The target is a YCII-related domain-containing protein from Streptomyces, possibly one domain of a longer protein. The binder is a nanobody, a single antibody domain that usually grips its target through three loops, CDR1 to CDR3. Numbering is sequential along each chain shown, not an antibody scheme.

Target sequence: MYLVHARLRAPTGQQLPSHTAGFVCCQARDAECLEHVSVHESGDDWVLGLFFTTPTLAEAERNASRLCVRALQAPGPLRGWELIGSGAALIDAPWDVWDS

Starting binder sequence: QVQLVETGGGLVQAGGSLRLSCVASGGTSSIGFVGWFRQAPGKERDFVAGIVWSDGTTYYQDSVKGRFTISRDNAKNTVYLQMNSLKPEDTAVYYCKAVLNYGRYSVDAKFVWGRGTLVTVSS

Computed backbone of the complex, before any changes:
């Protein structure tokens, strides 16, 4: 299972709408192999944790990018939000020194 | 456990109206979000409209906003899609999808799909 983080920024510093995780989950395609969505605040931004069961990390990162673009373009809770960046995230485990 | 059945599809002329129903049964207290999707021949399923179960917040794809209305009937565990001013490009199989185990800060990607109902809009 791969974790990809997607960092989101509000146009006005507003909080992420409470339905965002469910909306993102609903936008996922079956072939994208999404298993879980988490949301947490990080500084002035919000971070989606996107968990995939793809065969490779490259596929997970591609699926995360496609899903985020789709969710931001769809009329929904993320209207007006920006995707600042996305990429593989540290797993909460002893080997989580993989950052940067 | 949760099962979804769509009804209300059919053949209609452009400019006409249809109302689709998505009836949920079994374990329905776990439903957090219901969305309507459509799949035209040779295409992937695309989002049409959705409703948050707890507070009734709705979302619409731009191409259907103002023409389609999603609503729910709590007594019947049913979500409706009222489709007005139908166009030939609305022709598709329409599916409802339920997202289960809904939380504010996390959601398992656990879904239930209905079997679909065909909508054909003739010009």
């Amino acid at each position: 299972m791969y974790l990809v983080h997607a960092r989101l920024r509000a146009p006005t510093g507003q909080q992420l709408p409470s339905h965002t995780a469910g909306f993102v989950c609903c936008q996922a395609r079956d072939a994208e192999c999404l298993e879980h969505v988490s949301v947490h605040e990080s500084g002035d931004d919000w971070v989606l944790g996107l968990f995939f069961t793809t065969p490779t990390l490259a596929e997970a990162e591609r699926n995360a990018s496609r899903l985020c673009v789709r969710a931001l373009q769809a009329p929904g809770p993320l209207r007006g939000w920006e995707l600042i960046g996305s990429g593989a995230a540290l797993i909460d485990a002893p080997w989580d020194v993989w950052d940067s | 456990q949760v099962q979804l059945v769509e009804t209300g599809g059919g053949l209609v002329q452009a400019g006409g109206s249809l109302r689709l129903s998505c009836v949920a049964s079994g374990g329905t207290s776990s439903i957090g979000f219901v969305g309507w999707f459509r799949q035209a021949p040779g295409k992937e399923r695309d989002f049409v409209a959705g409703i948050v179960w707890s507070d009734g917040t709705t979302y619409y794809q731009d191409s259907v906003k103002g023409r389609f209305t999603i609503s729910r009937d709590n007594a019947k565990n049913t979500v409706y899609l009222q489709m007005n001013s139908l166009k030939p490009e609305d022709t598709a199989v329409y599916y409802c999808k339920a997202v289960l185990n809904y939380g504010r800060y996390s959601v398992d990607a656990k879904f239930v799909w209905g079997r679909g109902t065909l909508v054909t809009v003739s010009s």

All structures and binding effects described here were computed with a structure prediction model; none were measured.

The site on the target combines a helical stretch (H19 to D30), a strand (E35 to V39, with W46 nearby) and loops at L16 to S18 and P75 to R79. It offers greasy surface around F23, C25 and C26, a strand edge with free backbone groups, and the charged R29 and R79. In the starting model, binder CDR3 residues Y105, V107 and A109 paired backbone to backbone with target V39, V37 and E35. Binder F33, F37 and V99 lay against C26, Y59 covered F23 and the P75 to P77 loop, and E44 and D62 formed salt bridges with R29 and R79.

Each design below changed the parent, meaning the best design so far.

### Design 1: R104G

R104G, when placed in the parent, was predicted to shift binding favorably. R104, in CDR3, had rested against target S18. G104 instead formed a backbone-backbone hydrogen bond with S18, while neighboring Y105 gained a side-chain hydrogen bond to the backbone of L16 and contacts with S18 and V39. Losing a bulky, charged side chain may have let the loop sit closer. R104G was carried forward.

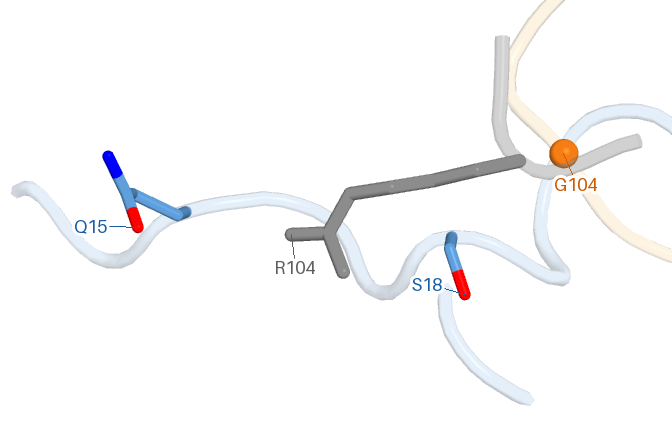
R104G in the binder, with target residues Q15 and S18; the old side chain is gray, the new one orange and the target blue. The close-ups each come from a single predicted structure, whose polar contacts are dashed; the text follows the consensus of the predictions, so the two can differ.

### Design 2: Y105F

Predicted affinity for the target after Y105F was essentially unchanged. Y105, in CDR3, lay against target P17, S18, V39 and W46, and its side chain hydrogen-bonded to the backbone of L16. F105 lost only that hydrogen bond, keeping the packing and the backbone pairing with V39. The aromatic ring probably matters more here than the hydroxyl. The parent kept Y105.

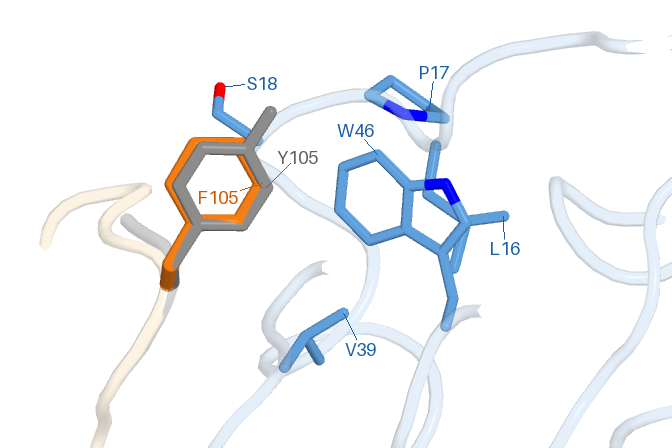
Y105F in the binder, with target residues L16, P17, S18, V39 and W46.

### Design 3: F33L + D108F

According to the prediction, F33L + D108F made the binder better at holding the target. In CDR1, F33 had touched C26; L33 reached both F23 and C26. In CDR3, D108 had hydrogen-bonded to H36, whereas F108 stacked its bulk against that residue. Y59 also gained contact with H19, and V99 with C25, though Y102 lost its contacts with H19 and G22. Added greasy contact may explain the gain, but the pair cannot be split. Both substitutions were carried forward.

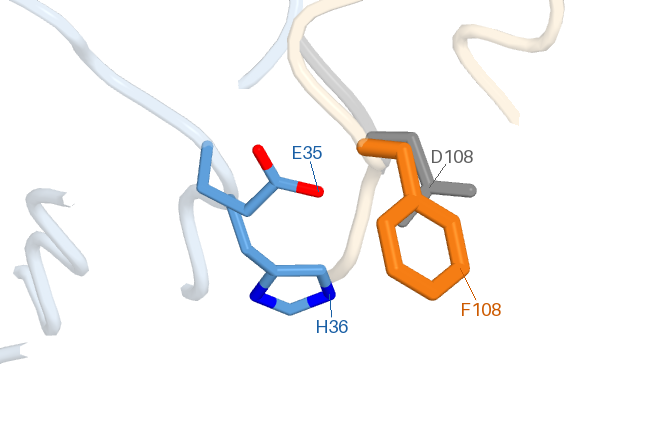
D108F in the binder, with target residues E35 and H36.

### Design 4: G104Q

G104Q, when placed in the parent, was predicted to shift binding unfavorably. Position 104 made only light contact with target S18 and A21, before and after. The differences lay elsewhere: D55 and Y102 gained hydrogen bonds to H19, but Y59 lost its hydrogen bond and packing there, and L33 lost F23. The larger glutamine seems to have cost something without earning a firm contact of its own. The parent kept G104.

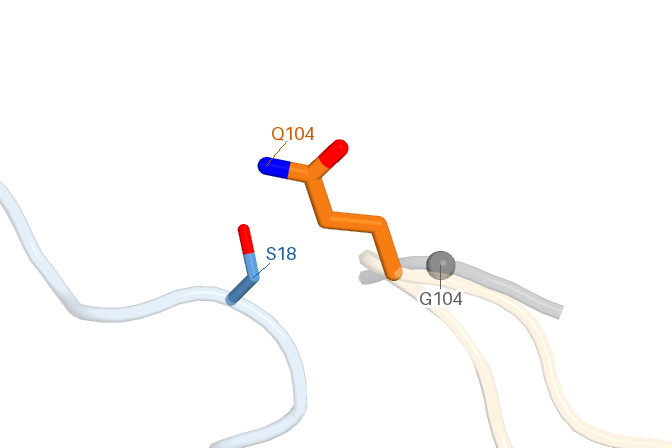
G104Q in the binder, with target residue S18.

### Design 5: L33Y + N101L

Predicted affinity for the target after L33Y + N101L was greatly reduced. Y33 still lay against F23 and C26, as L33 had. In CDR3, N101 had no steady contact with the target, and L101 only grazed G22. Y59 lost F23, and Y105 lost P17. These modest changes do not fully explain so large a drop, nor show which substitution caused it. The parent was retained.

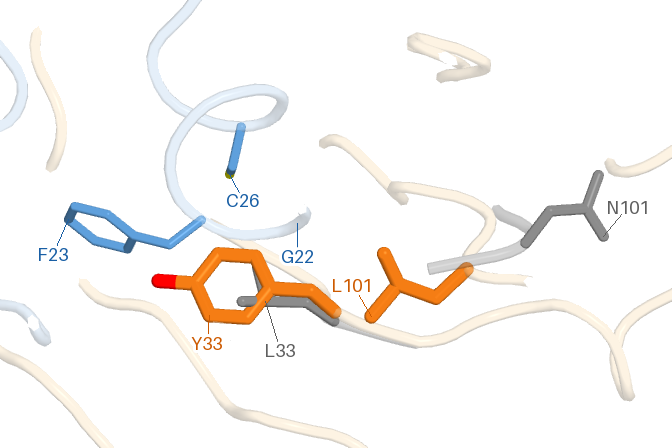
L33Y and N101L in the binder, with target residues G22, F23 and C26.

### Design 6: Y102N + S106G

According to the prediction, Y102N + S106G made the binder no better or worse at holding the target. Both positions are in CDR3. Residue 102 had no steady contact with the target as either tyrosine or asparagine. S106 had hydrogen-bonded to H36; G106 has no side chain to do so, and made only light contact with H36, V37 and S38. That hydrogen bond may therefore add little, unless two opposing effects canceled. The parent was retained.

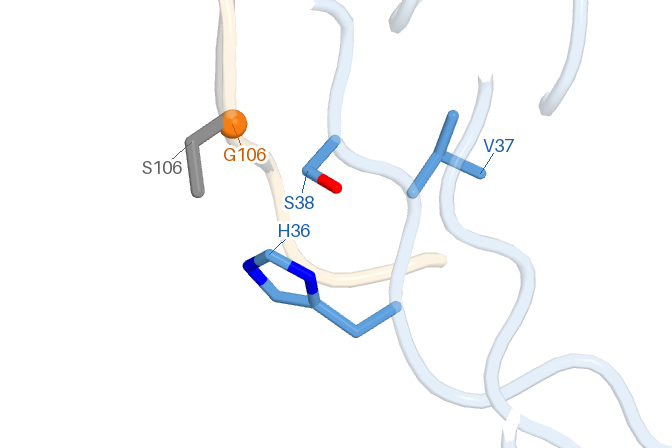
S106G in the binder, with target residues H36, V37 and S38.

### Design 7: V99D

V99D, when placed in the parent, was predicted to shift binding strongly in the unfavorable direction. V99, in CDR3, had nestled against target G22, C25 and C26. D99 kept only C26, adding a side-chain hydrogen bond to its backbone. A negative charge is poorly suited to a greasy patch, and the new hydrogen bond apparently did not compensate. The parent kept V99.

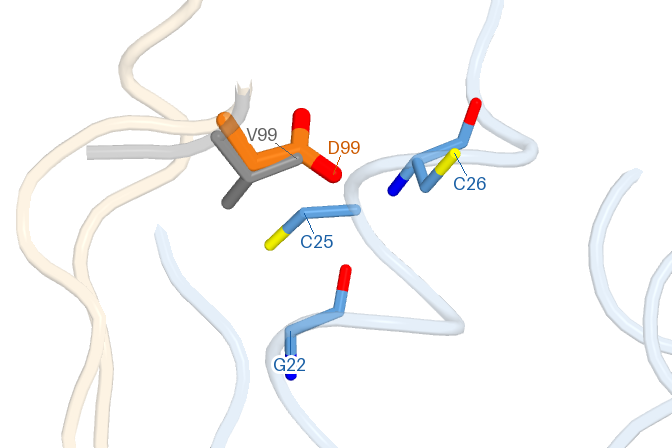
V99D in the binder, with target residues G22, C25 and C26.

### Design 8: K97N

Predicted affinity for the target after K97N was greatly reduced. The side chain of K97, in CDR3, had hydrogen-bonded to the backbone of target C25, C26 and A28 while also lying against C26. N97 made only slight contact with C26. F47 gained F23, but W113 lost a hydrogen bond to D30. Asparagine is probably too short to replace lysine's reach. The parent kept K97.

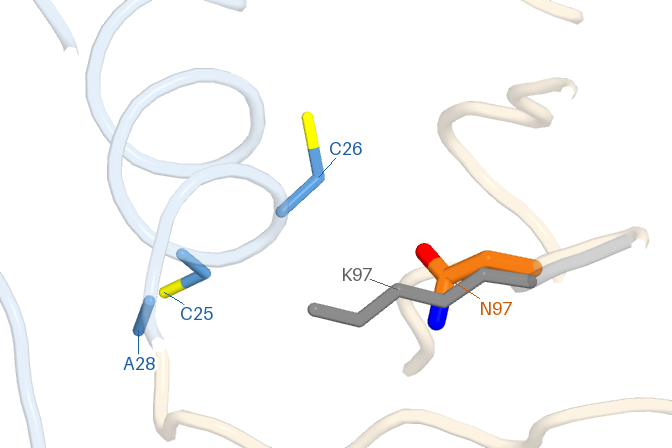
K97N in the binder, with target residues C25, C26 and A28.

### Design 9: L33P + Y105L

According to the prediction, L33P + Y105L made the binder worse at holding the target. P33 exchanged F23 and C26 for G22. L105 kept the backbone pairing with V39 but lost the hydrogen bond to L16 and the packing on P17, S18, V39 and W46. T57 gained H19, and Y102 a hydrogen bond to the backbone of S18. Lost packing at both positions may have contributed, in unknown shares. The parent was retained.

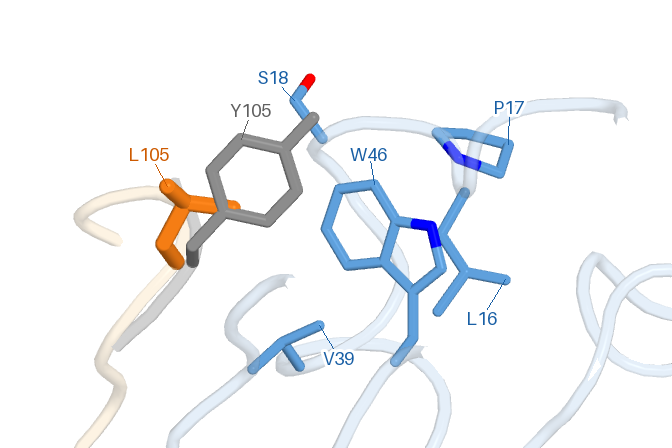
Y105L in the binder, with target residues L16, P17, S18, V39 and W46.

### Design 10: L33F + F108P

L33F + F108P, when placed in the parent, was predicted to shift binding unfavorably. F33, the starting residue, touched C26 but not F23. P108 only skimmed C25, E35 and H36, where F108 had lain firmly against H36. Y102 gained contacts with H19, G22 and F23, while Y59 lost F23, V99 lost C25 and Y105 lost its hydrogen bond to L16. Reduced greasy contact is a plausible cause, but the pair hides each share. The parent was retained.

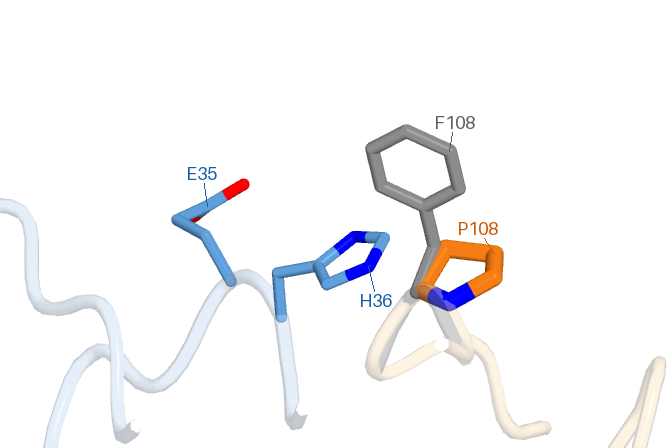
F108P in the binder, with target residues E35 and H36.

### Design 11: G35L + Y105K

Predicted affinity for the target after G35L + Y105K was greatly reduced. G35, in CDR1, had grazed C26, and L35 pressed against it. K105 kept only the backbone pairing with V39, losing the ring's contacts and the hydrogen bond to L16. F37 lost C26, Y59 lost F23, and K97 lost its hydrogen bond to C25. The larger leucine may have disturbed its surroundings, but lysine's share cannot be separated. The parent was retained.

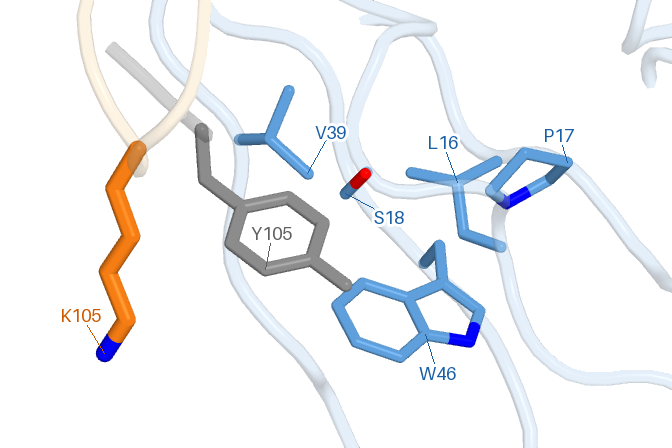
Y105K in the binder, with target residues L16, P17, S18, V39 and W46.

### Design 12: Y59F

According to the prediction, Y59F made the binder much worse at holding the target. Y59, in CDR2, had hydrogen-bonded to target H19 and lain against H19, F23, P75, G76 and P77. F59 kept all of those neighbors except H19. D55 and Y102 picked up hydrogen bonds to H19, yet L33 lost F23 and Y105 lost L16 and P17. The tyrosine hydroxyl, the only group removed, seems to matter here. The parent kept Y59.

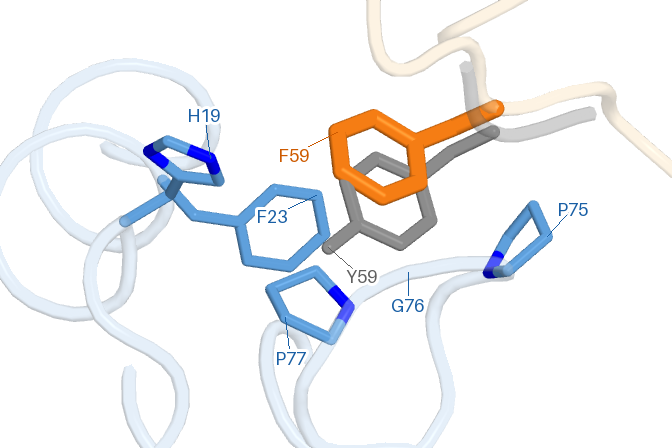
Y59F in the binder, with target residues H19, F23, P75, G76 and P77.

### Design 13: Y59F + Y105P

Y59F + Y105P, when placed in the parent, was predicted to shift binding strongly in the unfavorable direction. F59 now touched only G76 and P77, and P105 kept just the backbone pairing with V39. L33 also lost F23. Y59F alone had already brought a large predicted loss, so the effect of proline remains unclear. The parent was retained.

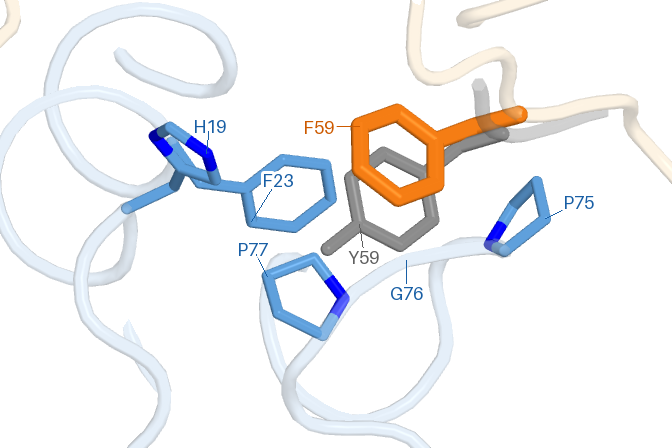
Y59F in the binder from the Y59F + Y105P design, with target residues H19, F23, P75, G76 and P77.

### Design 14: T57S + Y105N

Predicted affinity for the target after T57S + Y105N was greatly reduced. T57, in CDR2, had only brushed H19, and S57 had no steady contact. N105 kept the backbone pairing and packing with V39 but lost L16, P17, S18 and W46. Y102 gained H19 and G22, while L33 and Y59 both lost F23. A small polar side chain probably fills the space of a tyrosine ring poorly, though T57S may also have contributed. The parent was retained.

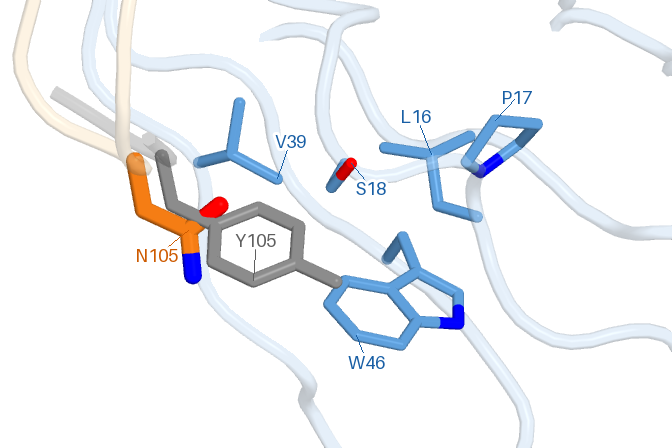
Y105N in the binder, with target residues L16, P17, S18, V39 and W46.

### Design 15: W53L + F111M

According to the prediction, W53L + F111M made the binder better at holding the target. Residue 53, in CDR2, had no steady contact with the target before or after. In CDR3, F111 had lain against D30, while M111 lay against C25; Q61 also gained P75. A greasy methionine may suit C25 better than an aromatic ring suits charged D30, but W53L was not tested apart. Both substitutions were carried forward.

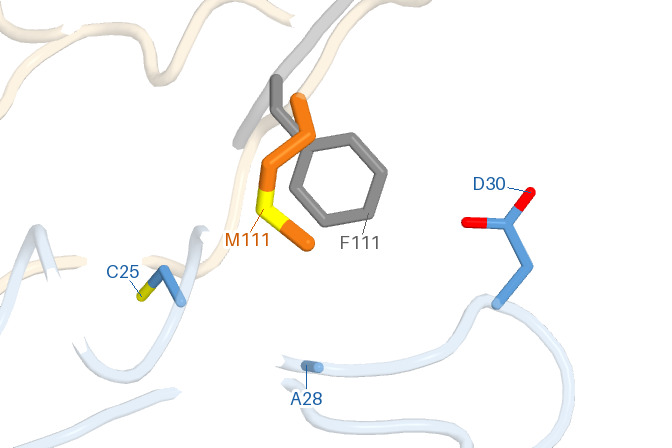
F111M in the binder, with target residues C25, A28 and D30.

### Design 16: F108T

F108T, when placed in the parent, was predicted to leave binding to the target where it was. F108 had lain against H36; T108 made only light contact with E35 and H36, while V107 gained a backbone hydrogen bond to H36. That new bond may have offset the lost packing. The parent kept F108.

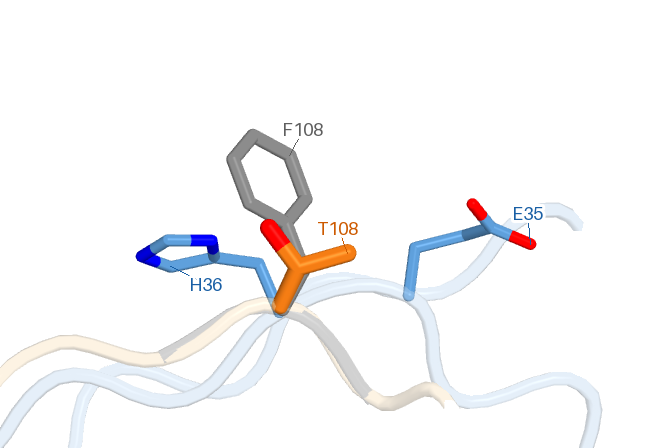
F108T in the binder, with target residues E35 and H36.

### The final design

The overall best was the design carrying R104G + F33L + D108F + W53L + F111M, predicted to bind much better than the start.

Final binder sequence: QVQLVETGGGLVQAGGSLRLSCVASGGTSSIGLVGWFRQAPGKERDFVAGIVLSDGTTYYQDSVKGRFTISRDNAKNTVYLQMNSLKPEDTAVYYCKAVLNYGGYSVFAKMVWGRGTLVTVSS

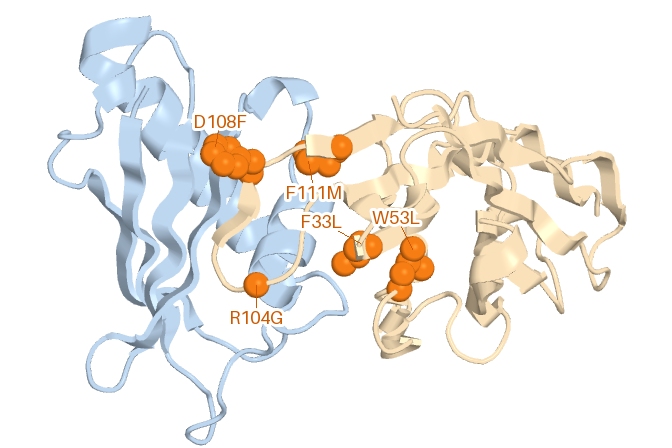
The whole final complex, with the target in pale blue, the binder in pale orange and the side chains that differ from the start as orange spheres.

### What this target wants from a binder

The predictions favor three side chains most clearly, because each was tested alone. Position 59 wants tyrosine, which combines packing on F23 and the P75 to P77 loop with a hydrogen bond to H19; phenylalanine was not enough. Position 97 wants lysine, long enough to reach the backbone around C26 and A28. Position 99 wants a small greasy residue such as valine against C25 and C26, not the charge of aspartate.

At 104, glycine was preferred to both arginine and glutamine. At 105, an aromatic ring is favored: tyrosine and phenylalanine were equivalent, while leucine, lysine, proline and asparagine appeared only in weaker designs, always beside a second substitution. Leucine at 33 is a reasonable choice, but every test there was paired. Position 108 tolerates phenylalanine or threonine; aspartate and proline look less promising, again from pairs. Methionine at 111 remains tied to W53L.

The salt bridges from E44 and D62, and the backbone pairing of V107 and A109 with the target strand, persisted in the final model. Their residues were never varied, so keeping them is prudent rather than proven. Above all, the predictions advise against placing charge on the greasy patch or trimming side chains that reach the target's backbone.